Nanobody mutations against an Acidobacteriota OB domain

A tyrosine exposed on a β-sheet marked the binding site on the target, an OB domain-containing protein from unclassified Acidobacteriota. No binding was measured, and every structure and outcome described here came from computational prediction.

Target sequence: MELLETKQSATQTTIDIVGQVKNISTREVSGVTVYCDFQDAAGKSVRVVEGQLDTDPLAPNKISTFKISTRSSPEVKRFNVTFAQIFGGRLVTKDSRKP

Starting nanobody: QVQLVESGGGPVEAGGSLRLSCAASGRFFSNDPMAWFRQAPGKEREFLSVLIPSAGITSIADSVKGRFTMSRDPAKITVYLQMNGLKPEDTAVYYCAAKGRGGYHDLNEPDAYDDWGQGTQVTVSS

Here is the predicted structure of the unmutated complex.
Amino acid sequence: MELLETKQSATQTTIDIVGQVKNISTREVSGVTVYCDFQDAAGKSVRVVEGQLDTDPLAPNKISTFKISTRSSPEVKRFNVTFAQIFGGRLVTKDSRKP
Amino acid sequence: QVQLVESGGGPVEAGGSLRLSCAASGRFFSNDPMAWFRQAPGKEREFLSVLIPSAGITSIADSVKGRFTMSRDPAKITVYLQMNGLKPEDTAVYYCAAKGRGGYHDLNEPDAYDDWGQGTQVTVSS
């Protein structure tokens, strides 16, 4: 999986993460779960939210969007995105996001 | 369906330690999230920790950071809660929970979890 872009937006009550991921393997992937690990400034996990790709199954070289939402809290300073399959392990992720 | 059995609870003096275990049986989704919650009398279930093997994530509640550690036996569908420096306010029924299916869920919330154990009582005396 290649993580292409994430955009964070926040209100006083919610944090939204919208992103795009590409299947860079030669096989179709199905049952992909998105985990967003929201972290404090030290990188400690505060809250984990799961979601799903908007496209399932995701064919080779195709792009899917995803959206993760959680309530705002002052300790959340960072986030990390991980992809996994329901019956498999972690999907290897290439992070191609621009700073 | 997943069946969860907690063990290792009991009475303990303040400052003591306990190690809780949760053994899973039935359908085997060993990479799915598993969590610990507790419920004191007259209170709602409180999130303690979640471990997500498929993502390599462990999260623990601020209220018990530095005292409680969640771990997993990679050869089994068994999770542990190591509890150190126990205090009387830690007195509660401790529950193991598991989530099987996807969807959109905050994993700190009890309603994210499909399967629950019967609970094990921890009683901390002063």

Residues are numbered sequentially along each chain, not by an antibody scheme. In the starting model, the nanobody's CDR2 lay over target Tyr35, CDR3 ran along the target strand from Val46 to Gln52, and CDR1 reached the loop around target Phe87. Each design was compared with the parent, the best sequence up to that point, and was set aside unless it replaced that parent. All mutations were in the nanobody.

1. N31S and K99L changed a CDR1 asparagine that hydrogen-bonded to the backbone of target Gly88 and a CDR3 lysine that formed a salt bridge with target Glu50. The pair was predicted to impair binding. Both new residues only grazed the target. Losing the polar contacts may have mattered, but the cost could not be assigned to either mutation.

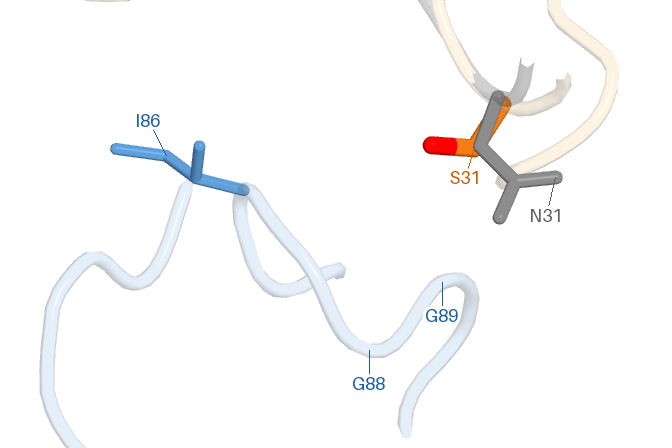
N31S near target Ile86, Gly88 and Gly89, with the old side chain gray, the new one orange and target residues blue. Only one of the repeated predictions is pictured each time, with dashes for its possible hydrogen bonds; the text counts only contacts that most of the models share.

2. D106G and L107W altered neighbors in CDR3. Asp106 had formed salt bridges with target Arg47 and Arg71, while Leu107 packed against target Tyr35 and Val48 and paired with the Val48 backbone. Binding was predicted to diminish sharply, and no reliable complex emerged. Glycine removed a charge suited to the arginines, and tryptophan may have been too bulky.

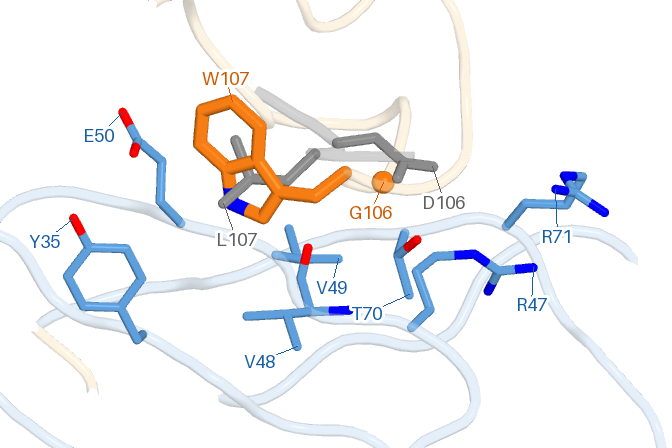
D106G and L107W with target Tyr35, Arg47, Val48 and Arg71.

3. G102R and H105Y were also in CDR3, where Gly102 had skimmed target Glu50 and Gln52 and His105 had paired with Glu50 backbone to backbone. This design was predicted to improve binding and became the parent. Arg102 packed against target Gly31 and Ile86 and hydrogen-bonded to the Val32 backbone. Tyr105 kept the pairing, and nanobody Gly103 added a backbone hydrogen bond to Glu50. The arginine's reach plausibly helped, though it was not tested alone.

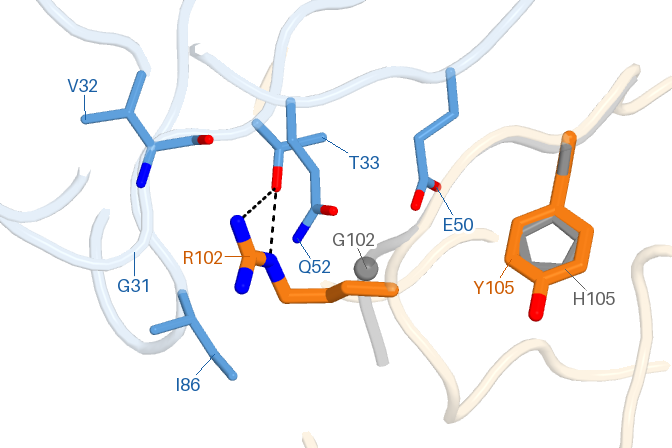
G102R and H105Y with target Gly31, Val32, Glu50 and Ile86.

4. A55V was combined with K99L. Ala55 in CDR2 had rested on target Tyr35 and Thr82, its backbone bonded to Arg90, and Lys99 still bridged to target Glu50. Together they were predicted to boost binding, and both were carried forward. Val55 kept the alanine's contacts, perhaps filling the space better, and nanobody Ser59 gained contacts with target Ser45 and the Arg47 backbone. Leu99 hardly met Glu50, but Arg102 shifted away from target Gly31 and Val32 and formed that salt bridge instead, which may explain why the lysine was dispensable here.

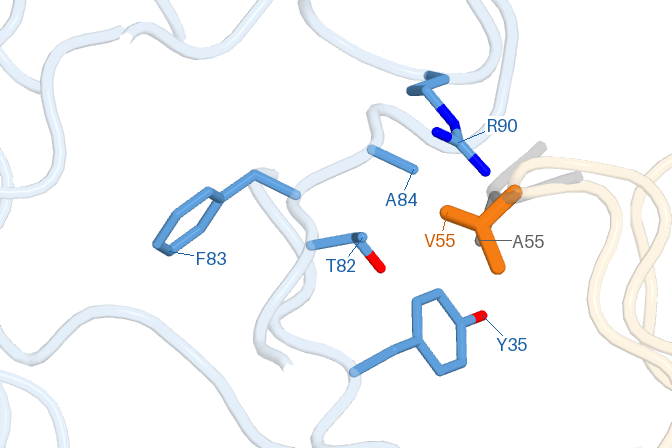
A55V with target Tyr35, Thr82 and Arg90.

5. P33L replaced a CDR1 proline at the margin of target Tyr35 and Glu50, and Y104L a CDR3 tyrosine lying on target Gly51 and Gln52. They were predicted to impair binding severely. Leu33 remained marginal and Leu104 packed only on Gly51. Nanobody Phe29 lost its packing on target Phe87, as did Ser59 on target Ser45. The flat ring or the proline's rigidity may have helped seat the loops.

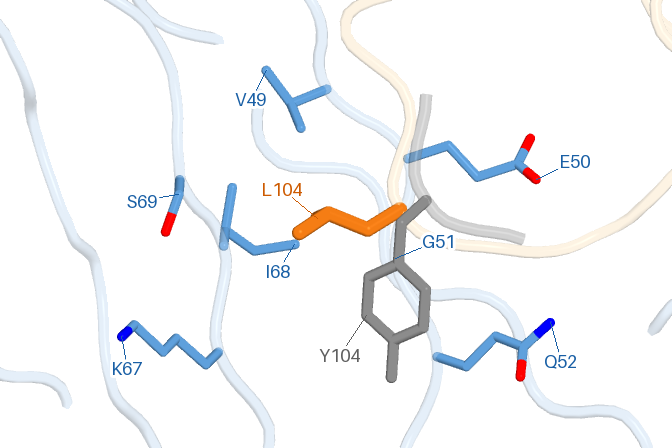
Y104L with target Glu50, Gly51 and Gln52.

6. S54H and V55T changed the CDR2 residues whose backbones bonded to target Arg90, with Val55 also packing on target Tyr35 and Thr82. The design was predicted to diminish binding greatly. His54 leaned on target Gly89 and Arg90 without the backbone bond, Thr55 made only glancing contact, and Ser59 lost hydrogen bonds and packing. Threonine resembles valine in shape, so its hydroxyl may have suited the site poorly, or histidine may have displaced the loop.

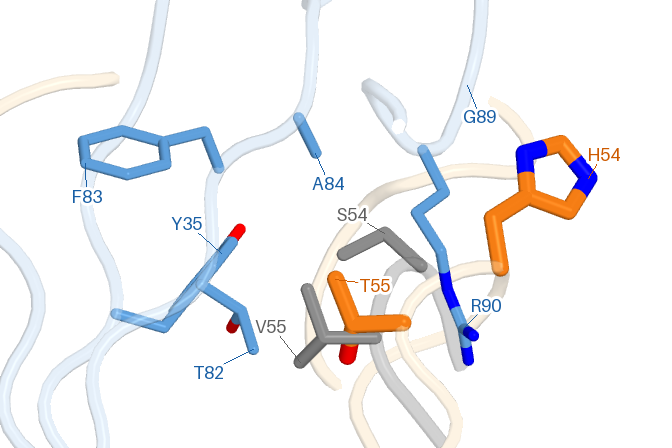
S54H and V55T with target Tyr35, Thr82, Gly89 and Arg90.

7. N31D and R102N replaced Asn31, by now bonded to the backbone of target Ile86, and Arg102, which packed on target Thr33 and bridged to Glu50. The pair was predicted to impair binding heavily. Neither replacement did more than brush the target. With Lys99 already gone, the nanobody had probably lost its remaining charge partner for Glu50.

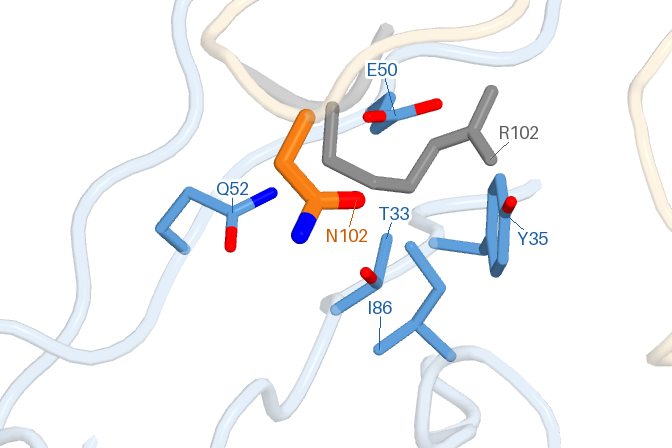
R102N with target Thr33, Glu50 and Ile86.

8. G103N and D106I altered Gly103, with its backbone bond to target Glu50, and Asp106, which bridged to target Arg47 and hydrogen-bonded to Thr70. Binding was predicted to diminish steeply, with no dependable docking. Isoleucine could make neither polar contact, and asparagine may have strained a turn that relied on glycine's flexibility.

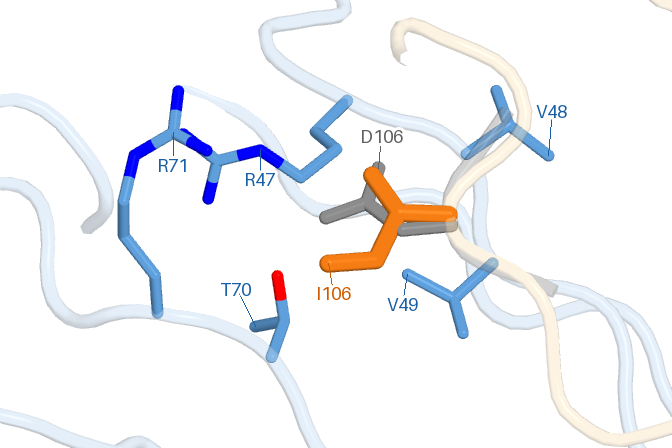
D106I with target Arg47, Thr70 and Arg71.

9. V55Q and G103Y enlarged the valine on target Tyr35 and Thr82 and the glycine bonded to target Glu50. They were predicted to impair binding substantially. Gln55 found hydrogen bonds to Thr82 and the backbone of target Phe83, but Tyr103 lost the bond to Glu50, and nanobody Glu109 lost its salt bridge to target Arg47. A disturbed CDR3 may have outweighed the new bonds.

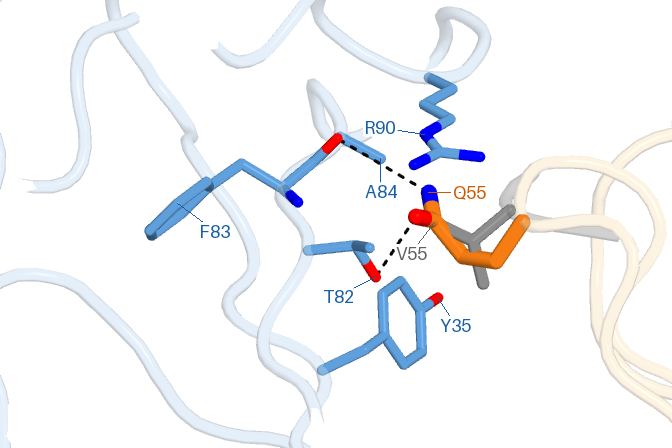
V55Q with target Tyr35, Thr82 and Phe83.

10. T58V and N108Q changed a CDR2 threonine that scarcely reached target Ser45 and a CDR3 asparagine that bonded to the backbone of target Val46 and packed on Arg47. These were predicted to diminish binding. Val58 stayed peripheral, while Gln108 kept the old contacts and added a hydrogen bond to target Arg71. Nanobody Ser59, however, lost its hold on the Ser45 and Arg47 backbones, a possible source of the decline.

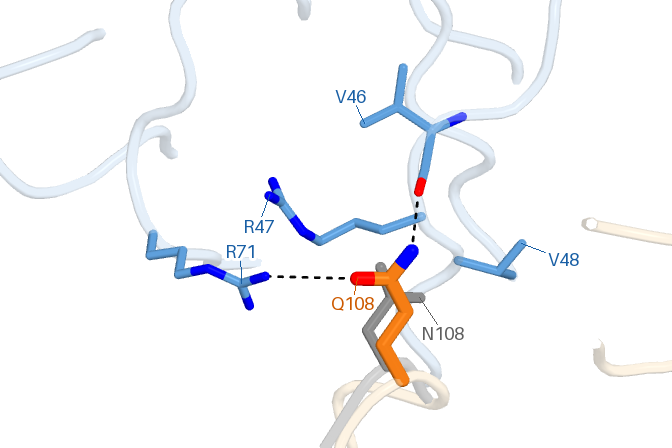
N108Q with target Val46, Arg47 and Arg71.

11. G103Y and L107G swapped out the glycine bonded to target Glu50 and the leucine that packed and paired with target Val48. The combination was predicted to impair binding drastically, and its placement on the target was uncertain. Glycine at 107 removed a hydrophobic contact and probably loosened the backbone pairing, while tyrosine may have distorted the turn.

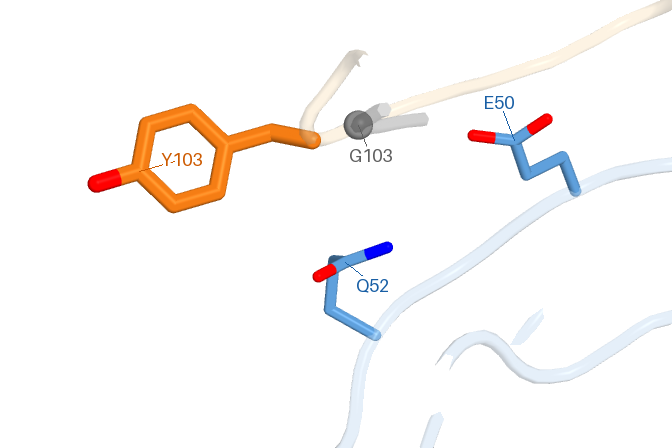
G103Y, with the variant laid onto the parent's pose, beside target Glu50 and Gln52.

12. S54E and E109Q replaced Ser54, paired with the backbone of target Arg90, and Glu109, which bridged to target Arg47 and Arg71. Binding was predicted to diminish greatly. Glu54 kept the pairing and reached target Tyr35 and Ala84, but Gln109 made no lasting contact and Ser59 again slipped. The arginines likely favored a true negative charge over a neutral amide.

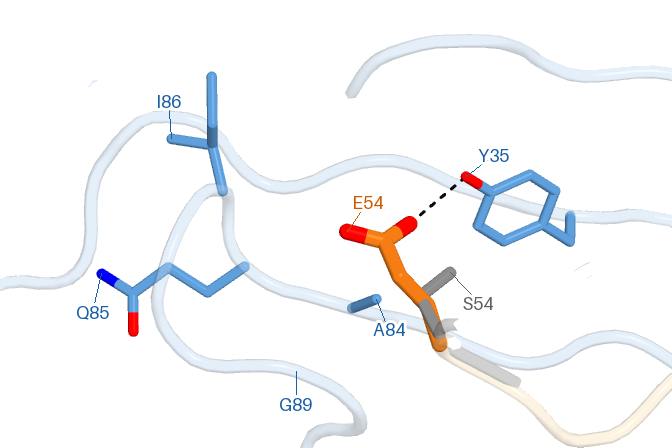
S54E with target Tyr35, Ala84 and Gly89.

13. I57M and L107M put methionine in place of Ile57, a CDR2 residue resting on target Asp37, and Leu107, on target Val48. Though conservative, they were predicted to impair binding severely. Both kept their contacts, and Met57 also reached Val48, while Ser59 lost packing and backbone contacts. These changes did not readily explain so large an effect.

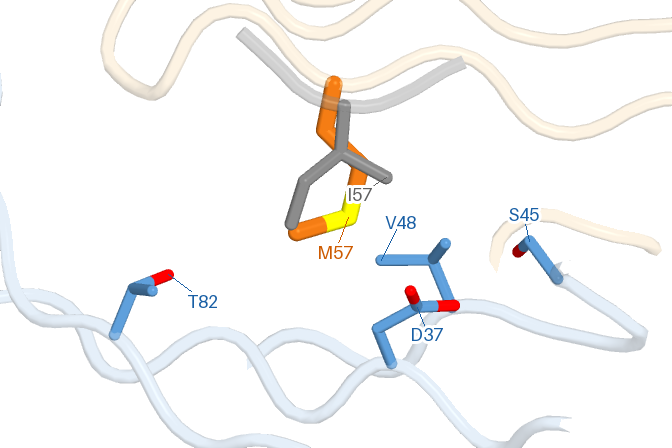
I57M with target Asp37, Ser45 and Val48.

14. R102I and N108T removed the arginine bridging to target Glu50 and the asparagine bonded to the backbone of target Val46. The pair was predicted to diminish binding sharply, leaving no credible bound arrangement. Isoleucine could not complement Glu50, and threonine may have been too short to reach Val46.

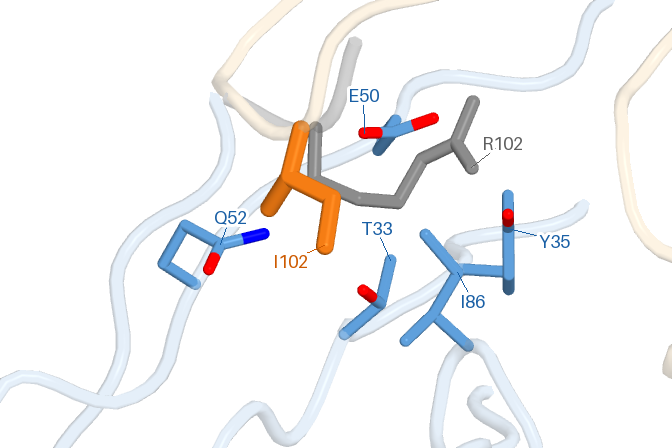
R102I, with the variant laid onto the parent's pose, near target Thr33, Glu50 and Ile86.

15. N31T and G103S made small changes at residues that hydrogen-bonded to target Ile86 and Glu50, respectively. They were predicted to impair binding profoundly, and the complex could not be modelled with confidence. As with asparagine and tyrosine at 103, the result suggested a need for glycine, although the loss of Asn31 could also have contributed.

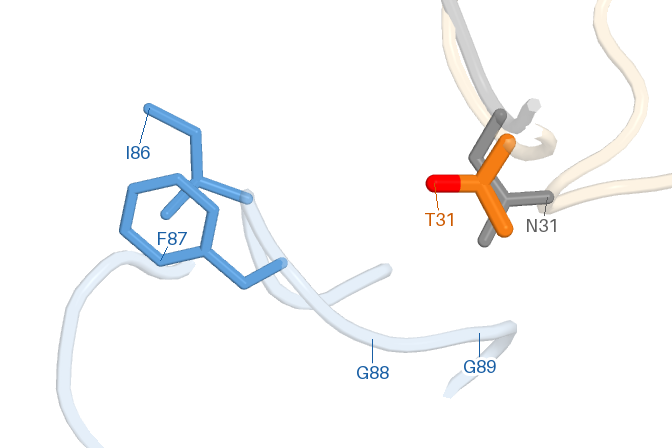
N31T with target Ile86, Phe87, Gly88 and Gly89.

16. S54L and N108M introduced hydrophobic side chains where Ser54 had paired with target Arg90 and Asn108 had bonded to target Val46. Binding was predicted to diminish markedly. Leu54 packed widely, including on target Tyr35, Ala84 and Ile86, but Met108 lost the hydrogen bond and nanobody Glu109 lost its bridge to target Arg47. The extra packing apparently could not replace these polar contacts, or was itself a sign of crowding.

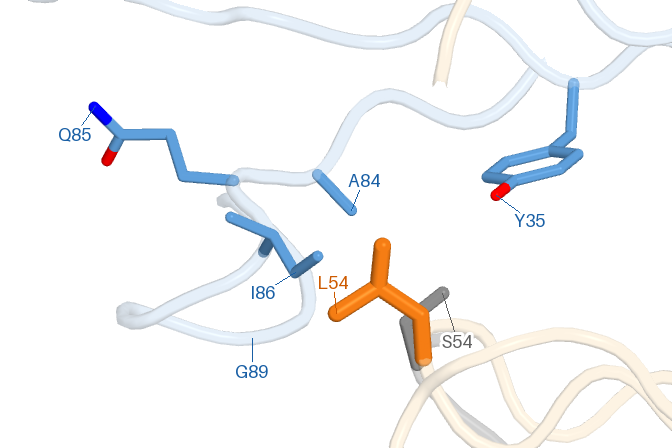
S54L with target Tyr35, Ala84, Ile86 and Gly89.

17. F29L and L107F exchanged side chains between Phe29, which lay on target Phe87, and Leu107, on target Val48. The exchange was predicted to impair binding strongly. Leu29 still met Phe87, and Phe107 spread onto target Tyr35, Val49 and Glu50. Yet Ser59 lost contacts, and framework Lys65 lost its salt bridge to target Asp40 and approached target Lys44. The larger ring may have tilted the nanobody.

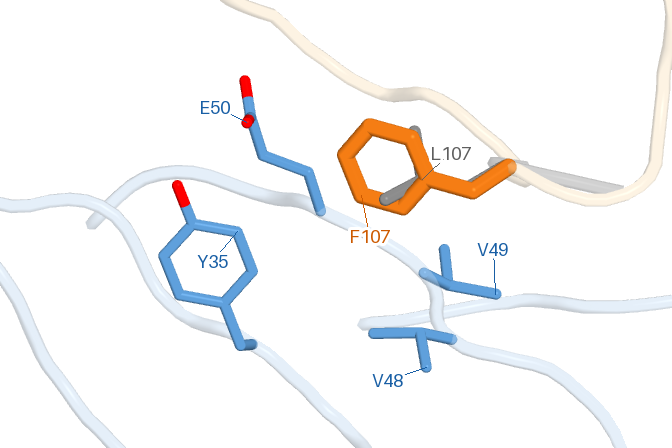
L107F with target Tyr35, Val48, Val49 and Glu50.

18. I52F and R101Q changed a CDR2 isoleucine packed on target Tyr35 and Val48 and a CDR3 arginine just within reach of target Glu50. They were predicted to diminish binding drastically, and no trustworthy pose was found. Phenylalanine may have overfilled the space, and losing a positive charge near Glu50 may have added to the cost.

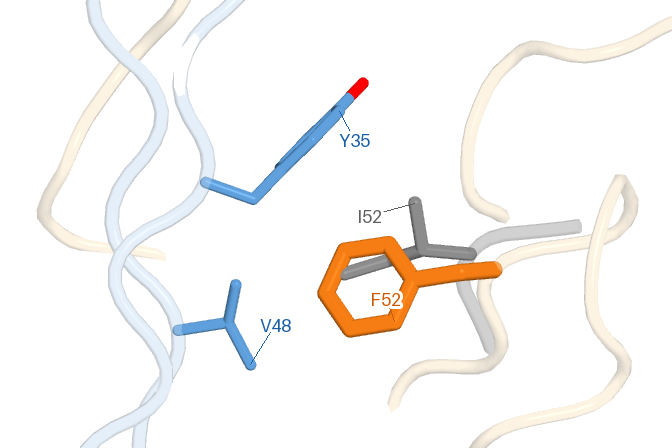
I52F, with the variant laid onto the parent's pose, beside target Tyr35 and Val48.

Design 4 was the best overall, carrying A55V, K99L, G102R and H105Y. It was predicted to improve binding greatly over the starting nanobody, with a confidently modelled interface.

Final nanobody: QVQLVESGGGPVEAGGSLRLSCAASGRFFSNDPMAWFRQAPGKEREFLSVLIPSVGITSIADSVKGRFTMSRDPAKITVYLQMNGLKPEDTAVYYCAALGRRGYYDLNEPDAYDDWGQGTQVTVSS

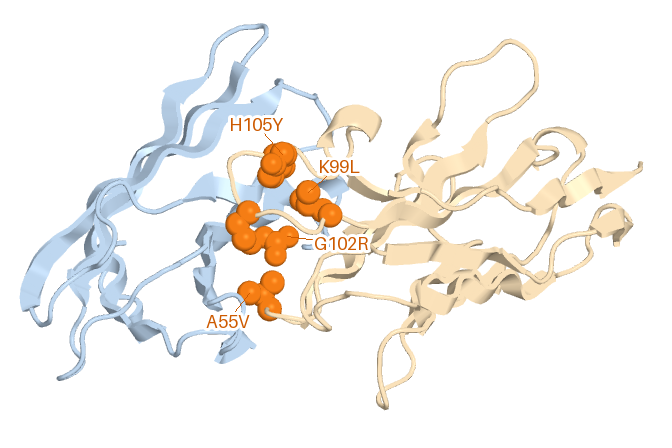
The whole final complex, with the target pale blue, the nanobody pale orange and side chains that differ from the start as orange spheres.

Because mutations came in pairs, the preferences at single positions remained inferences. The predictions favored a CDR3 paired with the target strand, through the backbones of Tyr105 and Leu107 at target Glu50 and Val48, with Gly103 and Asn108 bonding on either side. They also favored matched charges: Arg102 for target Glu50, and Asp106 and Glu109 for the patch formed by target Arg47 and Arg71. Around target Tyr35 and Val48, they preferred branched aliphatic side chains of modest size, namely Ile52, Val55 and Leu107. At the edges, they favored a small Ser54 beside target Arg90, Ser59 seated against target Ser45, Asn31 bonded to the target's Ile86 loop, and aromatic rings at 29 and 104.

The predictions argued against neutralizing those charges, adding a side chain at 103, or adding bulk at 52, 54 or 107. Extra local contacts often came with losses elsewhere, especially at Ser59, so a mutation was best judged by its effect on the whole interface.